# A minibinder against a DUF1801 domain

A tyrosine in a loop of the target meets several binder side chains and a backbone hydrogen bond. It belongs to a DUF1801 domain-containing protein from a Saprospiraceae bacterium, where the site also covers neighbouring strands and the N-terminal segment. All structures and binding effects here are computed, and none is an experimental finding.

Target sequence: MAMKSVPATIEDYLNPLPDLVRMRMQQVAHTILEVCPEAQPTIQYGMPTFIWKGKVLIHYAAYKKHLGIYPVPTSGTDLVDLFKGYKTSGKGTIQFPLAENLPVELLREIIRYRMDLIQSKSNS

Starting binder, 73 residues: MLIGFTEEEKKAIKLLEEARIKGDKLSEEEINALLDLLEDFDDYQLQIALVIIAKNPKFRKLFYKRFPDVKYQ

Here is the predicted structure of the unmutated complex.
């Protein structure tokens, strides 16, 4: 019996998704590339992932009723205040409900935060 | 790299990796015991666990039964 395989590309991940979900996932990728044009798409842990400066910028994945975005901060930054109204795990995940429009401005702030963090670690 | 995992959660991931090596020899009882270790995992942690066991159809089936929200739909 043939076993399911991990998708090789983001396109392979998106192809079987319902149209709305695929469009939302494409919107996430578009937003990442607007903020971070040099970010590179890949698959890690079976999820669409963007890499920047050799480090994970963002993982994003589709679920039944939401998109998941990882990693996000849990404390120590004003960005966490903007997570009000969204479900978070307390472990570095945030959920964007499919029933709502993608919060593009919040996603941009998450991406900027990730970029700042990656750059501060590379200066160490 | 397992960002945001506690040491106990890392041990659970290691046990899943060892179980993957055993393959089809795992009983349903053994699989359910391993899945019990994942009960407090968030979406990200569950996705990582799924990829480790995804090639084993018995494990994958029981995983989706336990964690149905991880499936796309």
């Amino acid at each position: 019996m043939a076993m399911k395989s991990v998708p090789a590309t983001i396109e392979d991940y998106l192809n079987p998704l319902p149209d709305l979900v695929r469009m939302r996932m494409q919107q996430v990728a578009h937003t990442i590339l607007e903020v971070c044009p040099e970010a590179q798409p890949t698959i890690q842990y079976g999820m669409p992932t963007f890499i920047w400066k050799g480090k994970v910028l963002i993982h994003y994945a589709a679920y039944k009723k939401h998109l998941g975005i990882y990693p996000v901060p849990t404390s120590g930054t004003d960005l966490v205040d903007l997570f009000k109204g969204y479900k978070t795990s307390g472990k570095g995940t945030i959920q964007f409900p499919l029933a709502e429009n993608l919060p593009v401005e919040l996603l941009r702030e998450i991406i900027r935060y990730r970029m700042d963090l990656i750059q501060s670690k590379s200066n160490s | 790299m397992l960002i945001g995992f506690t040491e106990e959660e890392k041990k659970a991931i290691k046990l899943l990796e060892e179980a993957r090596i055993k393959g089809d020899k795992l009983s349903e009882e053994e699989i359910n015991a391993l899945l019990d270790l994942l009960e407090d995992f968030d979406d990200y942690q569950l996705q990582i666990a799924l990829v480790i066991i995804a090639k084993n159809p018995k494990f994958r089936k029981l995983f989706y039964k336990r964690f149905p929200d991880v499936k796309y739909q």

Each variant is made from, and compared with, the parent sequence, meaning the best design so far. Changes are always in the binder.

## Helix 3 and its surroundings

The first variant pairs Ile48Glu with Pro57Val. Ile48 rests against target Tyr45, while Pro57 has no lasting contact. Predicted affinity decreases sharply, and no reliable pose emerges. A carboxylate is probably a poor partner for the tyrosine ring, though losing the proline could also matter.

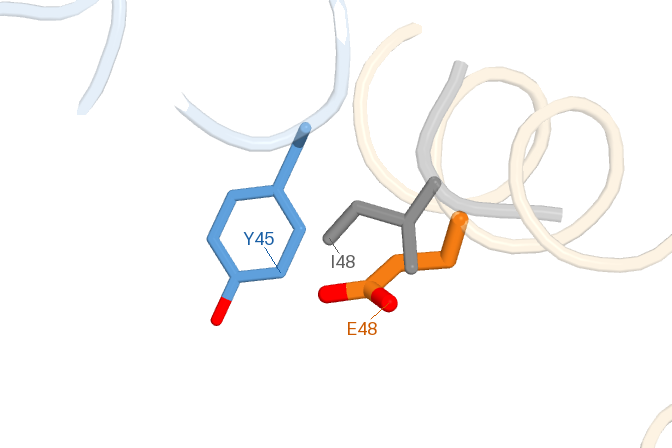
Ile48Glu beside target Tyr45, with the old side chain in gray, the new one in orange and target residues in blue. In every panel, a dashed line is a polar contact in that particular model; the text follows the consensus of the predictions, so the two can differ.

Met1Ala and Arg60Trp alter a residue whose backbone hydrogen-bonds to target Tyr45 and one that grazes target Met3 and Lys4. Computed binding goes down. Trp60 lies against both those residues, but Ala1 only brushes Tyr45, so the lost hydrogen bond may outweigh the added packing.

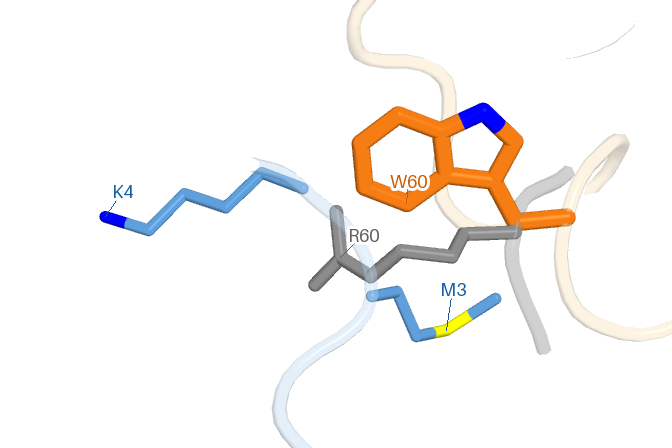
Arg60Trp with target Met3 and Lys4.

Phe41Tyr, Asp42Pro, Asp43Asn and Lys55Val come together. Phe41 skims target Lys91, Asp42 hydrogen-bonds to target Ser89, Asp43 bonds to target Tyr63, His66 and Gln95, and Lys55 has no steady partner. The variant is expected to be a much weaker binder. Its placement is uncertain, but removing both carboxylates plausibly disrupts the polar network at the start of helix 3.

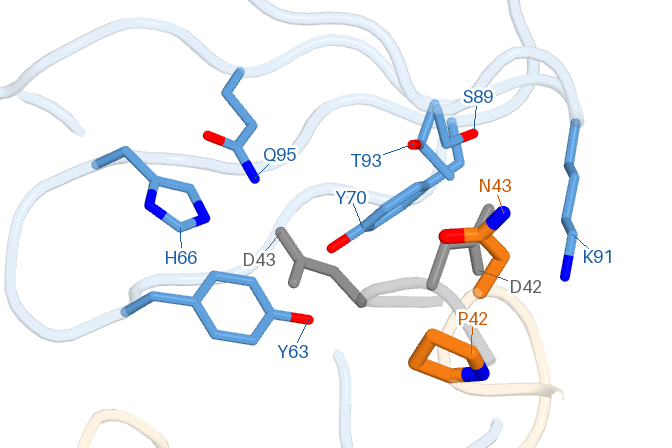
Asp42Pro and Asp43Asn, laid onto the parent's pose, near target Tyr63, His66, Ser89, Lys91 and Gln95.

Tyr44Val replaces a ring that sits against target Met47, His59 and Tyr70. By the model, this variant is less likely to bind, and it cannot be placed with confidence. As the only change, it shows that the position matters, probably because valine cannot cover the surface the ring spans.

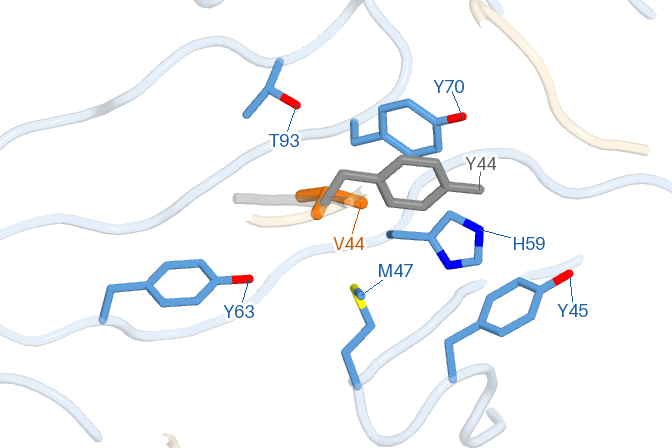
Tyr44Val among target Met47, His59 and Tyr70.

Tyr44Met changes the same ring, accompanied by Val51Gln, Lys55Asn and Pro68Phe. Val51 touches target Val6 and Tyr45, Lys55 lacks a partner, and Pro68 grazes target Lys64. Predicted affinity decreases, again without a dependable pose. Flexible methionine may be no substitute for a flat ring, and glutamine brings polarity to a hydrophobic contact, but the effects cannot be separated.

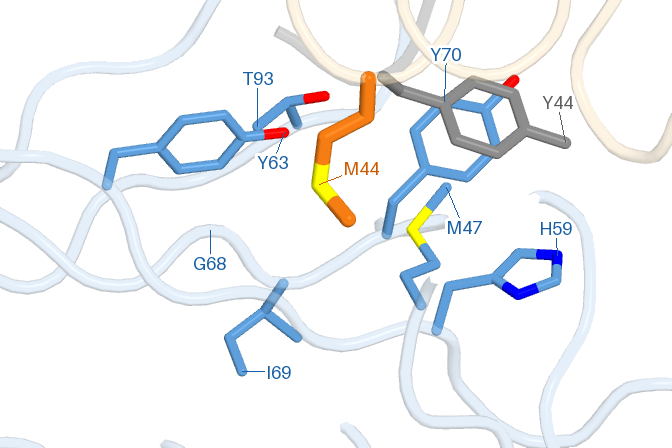
Tyr44Met with target Met47, His59, Tyr63 and Tyr70.

## The target's N-terminal segment and the binder's tail

Ala54Ile enlarges a helix 3 residue that only just reaches target Met3 and Lys4. Computed binding goes up, and this becomes the parent sequence. Ile54 packs against target Met3, Lys4 and Ser5, although binder Tyr72 leaves target Ala62. The branched hydrophobic side chain likely fills space that alanine leaves open.

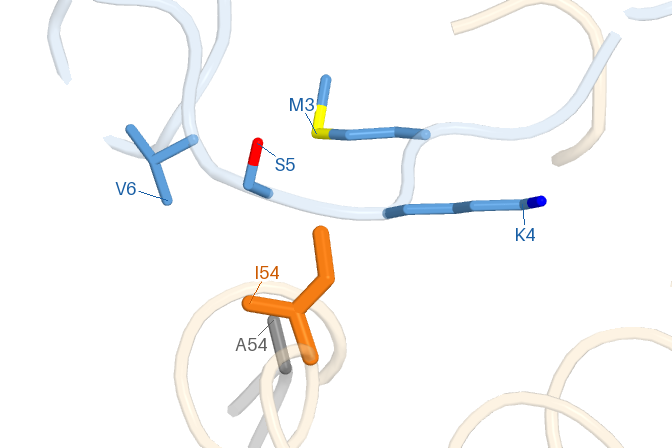
Ala54Ile alongside target Met3, Lys4, Ser5 and Val6.

Tyr64His and Gln73His follow. Tyr64 touches target Ala2 and hydrogen-bonds to the backbone of target Met3, while Gln73 lies against target Met3 and Tyr13. Predicted affinity is about the same, so the parent stays. His64 keeps Ala2 without the hydrogen bond, and His73 moves to target Pro18. The tail appears able to exchange partners at little cost.

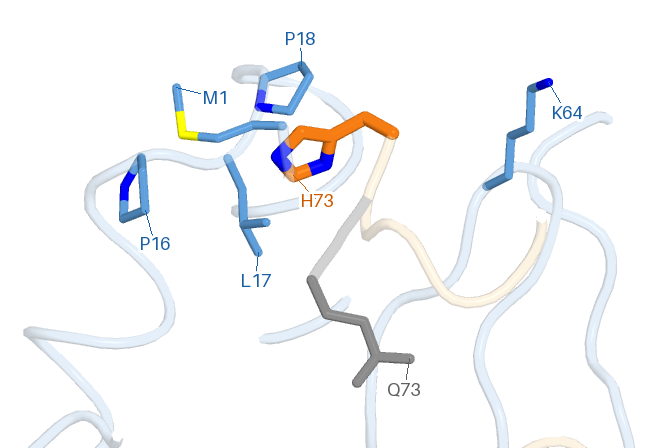
Gln73His near target Leu17 and Pro18, with the old binder laid onto the new pose.

Arg60Trp is now paired with Gln73Ile. In this parent, Arg60 rests on target Lys4, and Gln73 on target Met3 and Tyr13. The model finds this variant far less likely to bind. Trp60 retains Lys4 and Ile73 shifts to target Lys4 and Tyr63, but binder Ile54 loses target Met3 and Lys4, and binder Val51 loses target Val6. Either change may be displacing the target's N-terminal segment from helix 3.

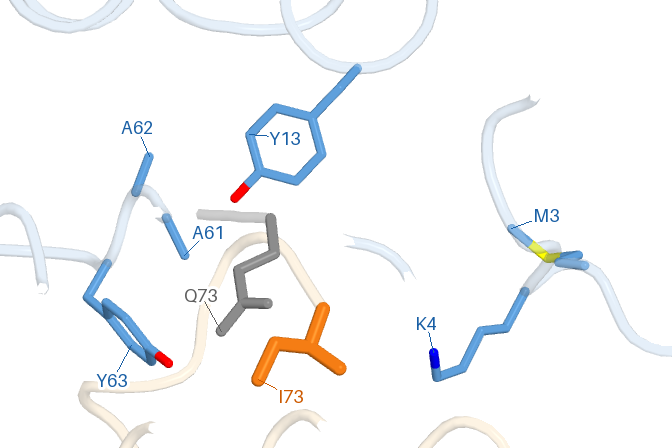
Gln73Ile with target Met3, Lys4, Tyr13 and Tyr63.

Ile48Met and Ile54Val change the residues facing target Tyr45 and target Met3 to Ser5, respectively. Computed binding holds level, and neither change is kept. Both new side chains retain their partners, and binder Leu50 reaches target Met3. These positions seem to accept some variation in hydrophobic shape.

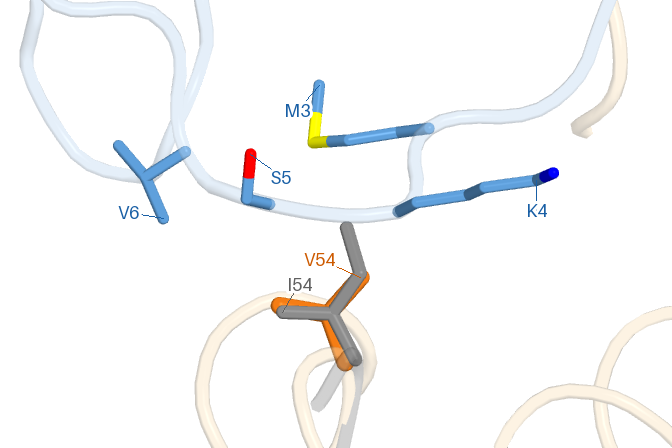
Ile54Val against target Met3, Lys4, Ser5 and Val6.

## The strands and the contacts beside helix 4

The next variant carries Met1Phe, Asp43Asn, Gln47Thr and Arg60Gly. Binder Met1 bonds to target Tyr45, Asp43 to target Tyr63, His66 and Gln95, and Gln47 to the Tyr45 backbone, while Arg60 touches target Lys4. A weaker binder is expected. Asn43 keeps Tyr63 and His66 but loses Gln95, and Thr47 bonds to Tyr63 instead of Tyr45. Phe1 hardly meets Tyr45, and Gly60 has no steady contact. The missing hydrogen bonds are a plausible cause, though no single change is isolated.

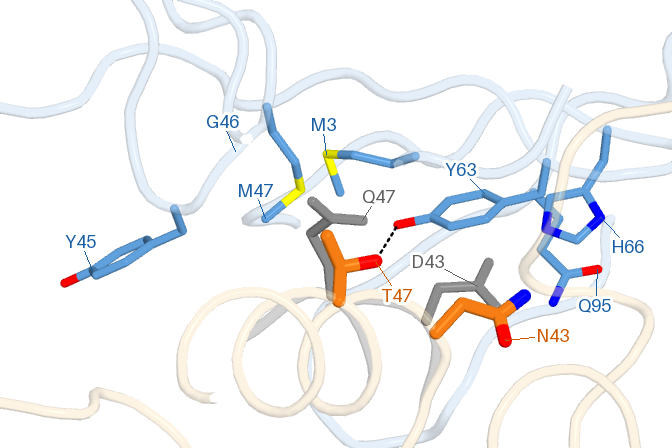
Asp43Asn and Gln47Thr near target Tyr45, Met47, Tyr63, His66 and Gln95.

Met1Gln, Glu9Gln, Ile54Asp and Tyr64Trp span the interface. In the parent, binder Met1 bonds to target Tyr45, Glu9 forms a salt bridge with target Lys91, and Ile54 and Tyr64 contact the target's N-terminal segment. Computed binding goes down steeply, leaving no trustworthy pose. Neutralizing the salt bridge and placing a charge at a packing position are both likely costs.

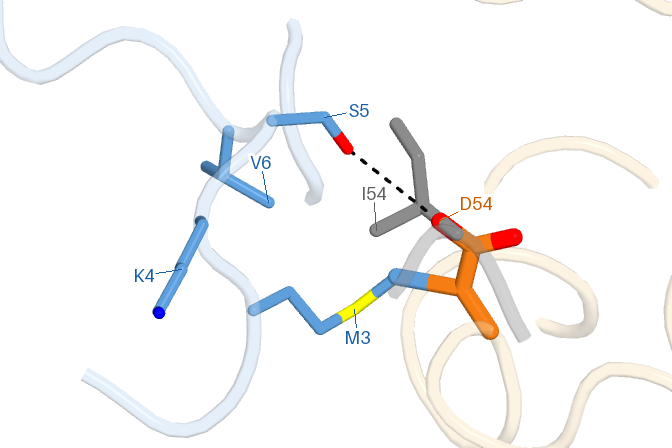
Ile54Asp beside target Met3, Lys4, Ser5 and Val6.

Arg60Met, alone, replaces the side chain lying on target Lys4. Predicted affinity is essentially unchanged, and the parent stands. Met60 only brushes target Met3, while binder Leu50 gains Met3 and binder Ile54 gains target Val6. The arginine's charge therefore seems dispensable.

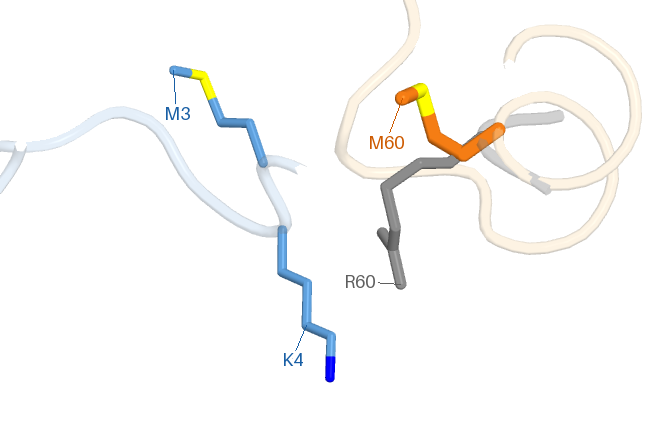
Arg60Met with target Met3 and Lys4.

Arg60Tyr comes with Val70Met, at residues touching target Lys4 and Tyr63, respectively. This variant is expected to be a stronger binder and becomes the parent sequence. Both positions keep their partners. Binder Tyr44 and Gln47 gain packing against target Tyr45, although binder Ile54 loses target Met3 and Ser5. Methionine's longer reach may suit the Tyr63 ring, but the contacts do not establish which change helps.

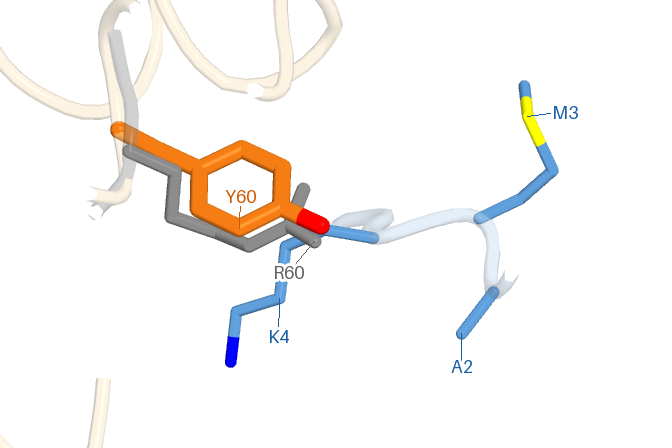
Arg60Tyr near target Ala2, Met3 and Lys4.

## The centre of the interface and the flanking loops

Asp43Leu and Val51Tyr alter both ends of the helix 3 contact face. Asp43 hydrogen-bonds to target His66 and Gln95, and Val51 sits against target Val6 and Tyr45. Predicted affinity decreases greatly. Leu43 touches target Tyr63 and Gln95 but forms no hydrogen bonds, and Tyr51 keeps valine's partners. Leucine probably leaves polar target groups unsatisfied, and the bulk of tyrosine may add strain.

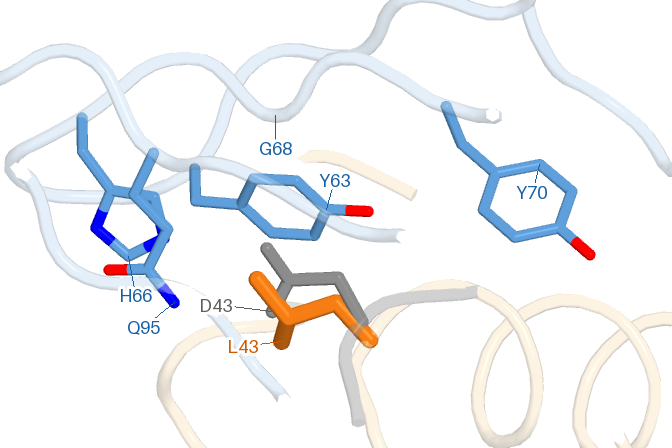
Asp43Leu among target Tyr63, His66, Tyr70 and Gln95.

Asp43Asn, Tyr44Leu, Ile48Val and Tyr60Thr are combined. Asp43 bonds to target His66 and Gln95, and Tyr44 covers target Tyr45, Met47, His59 and Tyr70. Ile48 touches target Tyr45, and Tyr60 touches target Lys4. Binding is less likely, by the model. Asn43 again loses Gln95, Leu44 loses Tyr45 and His59, and Thr60 makes no lasting contact, while Val48 keeps Tyr45. The result fits a preference for aspartate at 43 and a ring at 44.

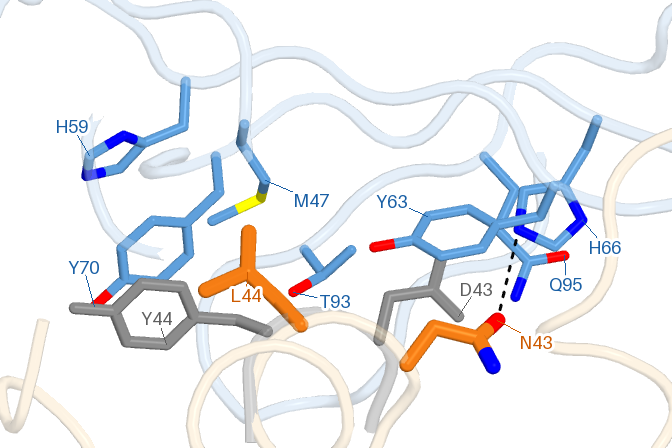
Tyr44Leu and Asp43Asn with target Met47, His59, His66, Tyr70 and Gln95.

Gly4Asn, Lys55Ser, Tyr60Arg and Tyr72Ile are made together. Gly4 has no steady contact, Lys55 grazes target Lys4, and Tyr60 rests on it. Tyr72 spreads over target Leu17, Pro18, Val21, Ala62 and Tyr63. Computed binding goes up, and all the changes are carried forward. Ile72 keeps Leu17 and Ala62, and adds packing and a backbone-to-backbone hydrogen bond with target Met1. Arg60 retains Lys4, Asn4 skims target Lys91, Ser55 has no regular partner, and binder Ile54 regains target Met3 and Ser5. A smaller residue at 72 may let the tail pair with the target's N-terminus, though its contribution is not isolated.

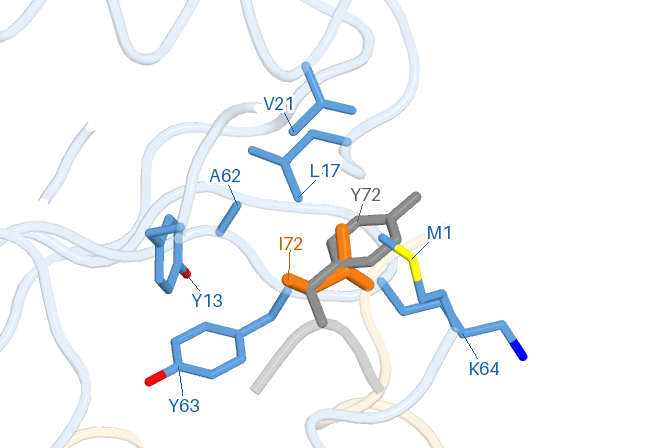
Tyr72Ile with target Met1, Leu17, Val21, Ala62 and Tyr63.

## The whole interface

That variant is the best overall. It differs from the start by Gly4Asn, Ala54Ile, Lys55Ser, Val70Met and Tyr72Ile, has a confidently modelled interface, and is expected to be a much stronger binder.

Final sequence: MLINFTEEEKKAIKLLEEARIKGDKLSEEEINALLDLLEDFDDYQLQIALVIIISNPKFRKLFYKRFPDMKIQ

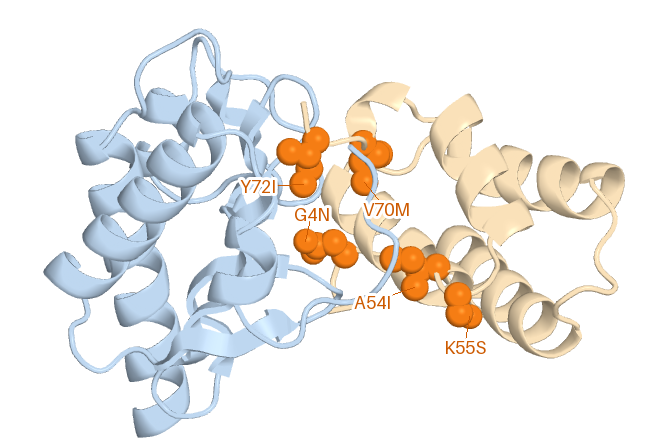
The final complex, with the target in pale blue, the binder in pale orange and side chains that differ from the start as orange spheres.

The predictions favor a binder whose helix 3 carries the interface. They favor tyrosine at binder position 44, against target Met47, His59 and Tyr70, and aspartate at 43, bonded to target His66. Binder positions 48 and 51 suit aliphatic side chains against target Tyr45, and 54 suits isoleucine or valine against the target's N-terminal segment.

Around this centre, the favored designs keep binder Glu9, Asp40 and Gln45 facing target Lys91, Asp42 at target Ser89, and Gln47 bonded to the target Tyr45 backbone. The best tail has binder Met70 on target Tyr63 and binder Ile72 between target Met1, Leu17 and Ala62. Binder position 60 accommodates arginine, methionine or tyrosine.

The model argues most directly against shrinking binder Tyr44 to valine. On evidence from combined changes only, it also disfavors other non-aromatic residues there, replacing binder Met1 or Asp43, acidic residues at 48 or 54, glutamine or tyrosine at 51, and tryptophan or very short side chains at 60.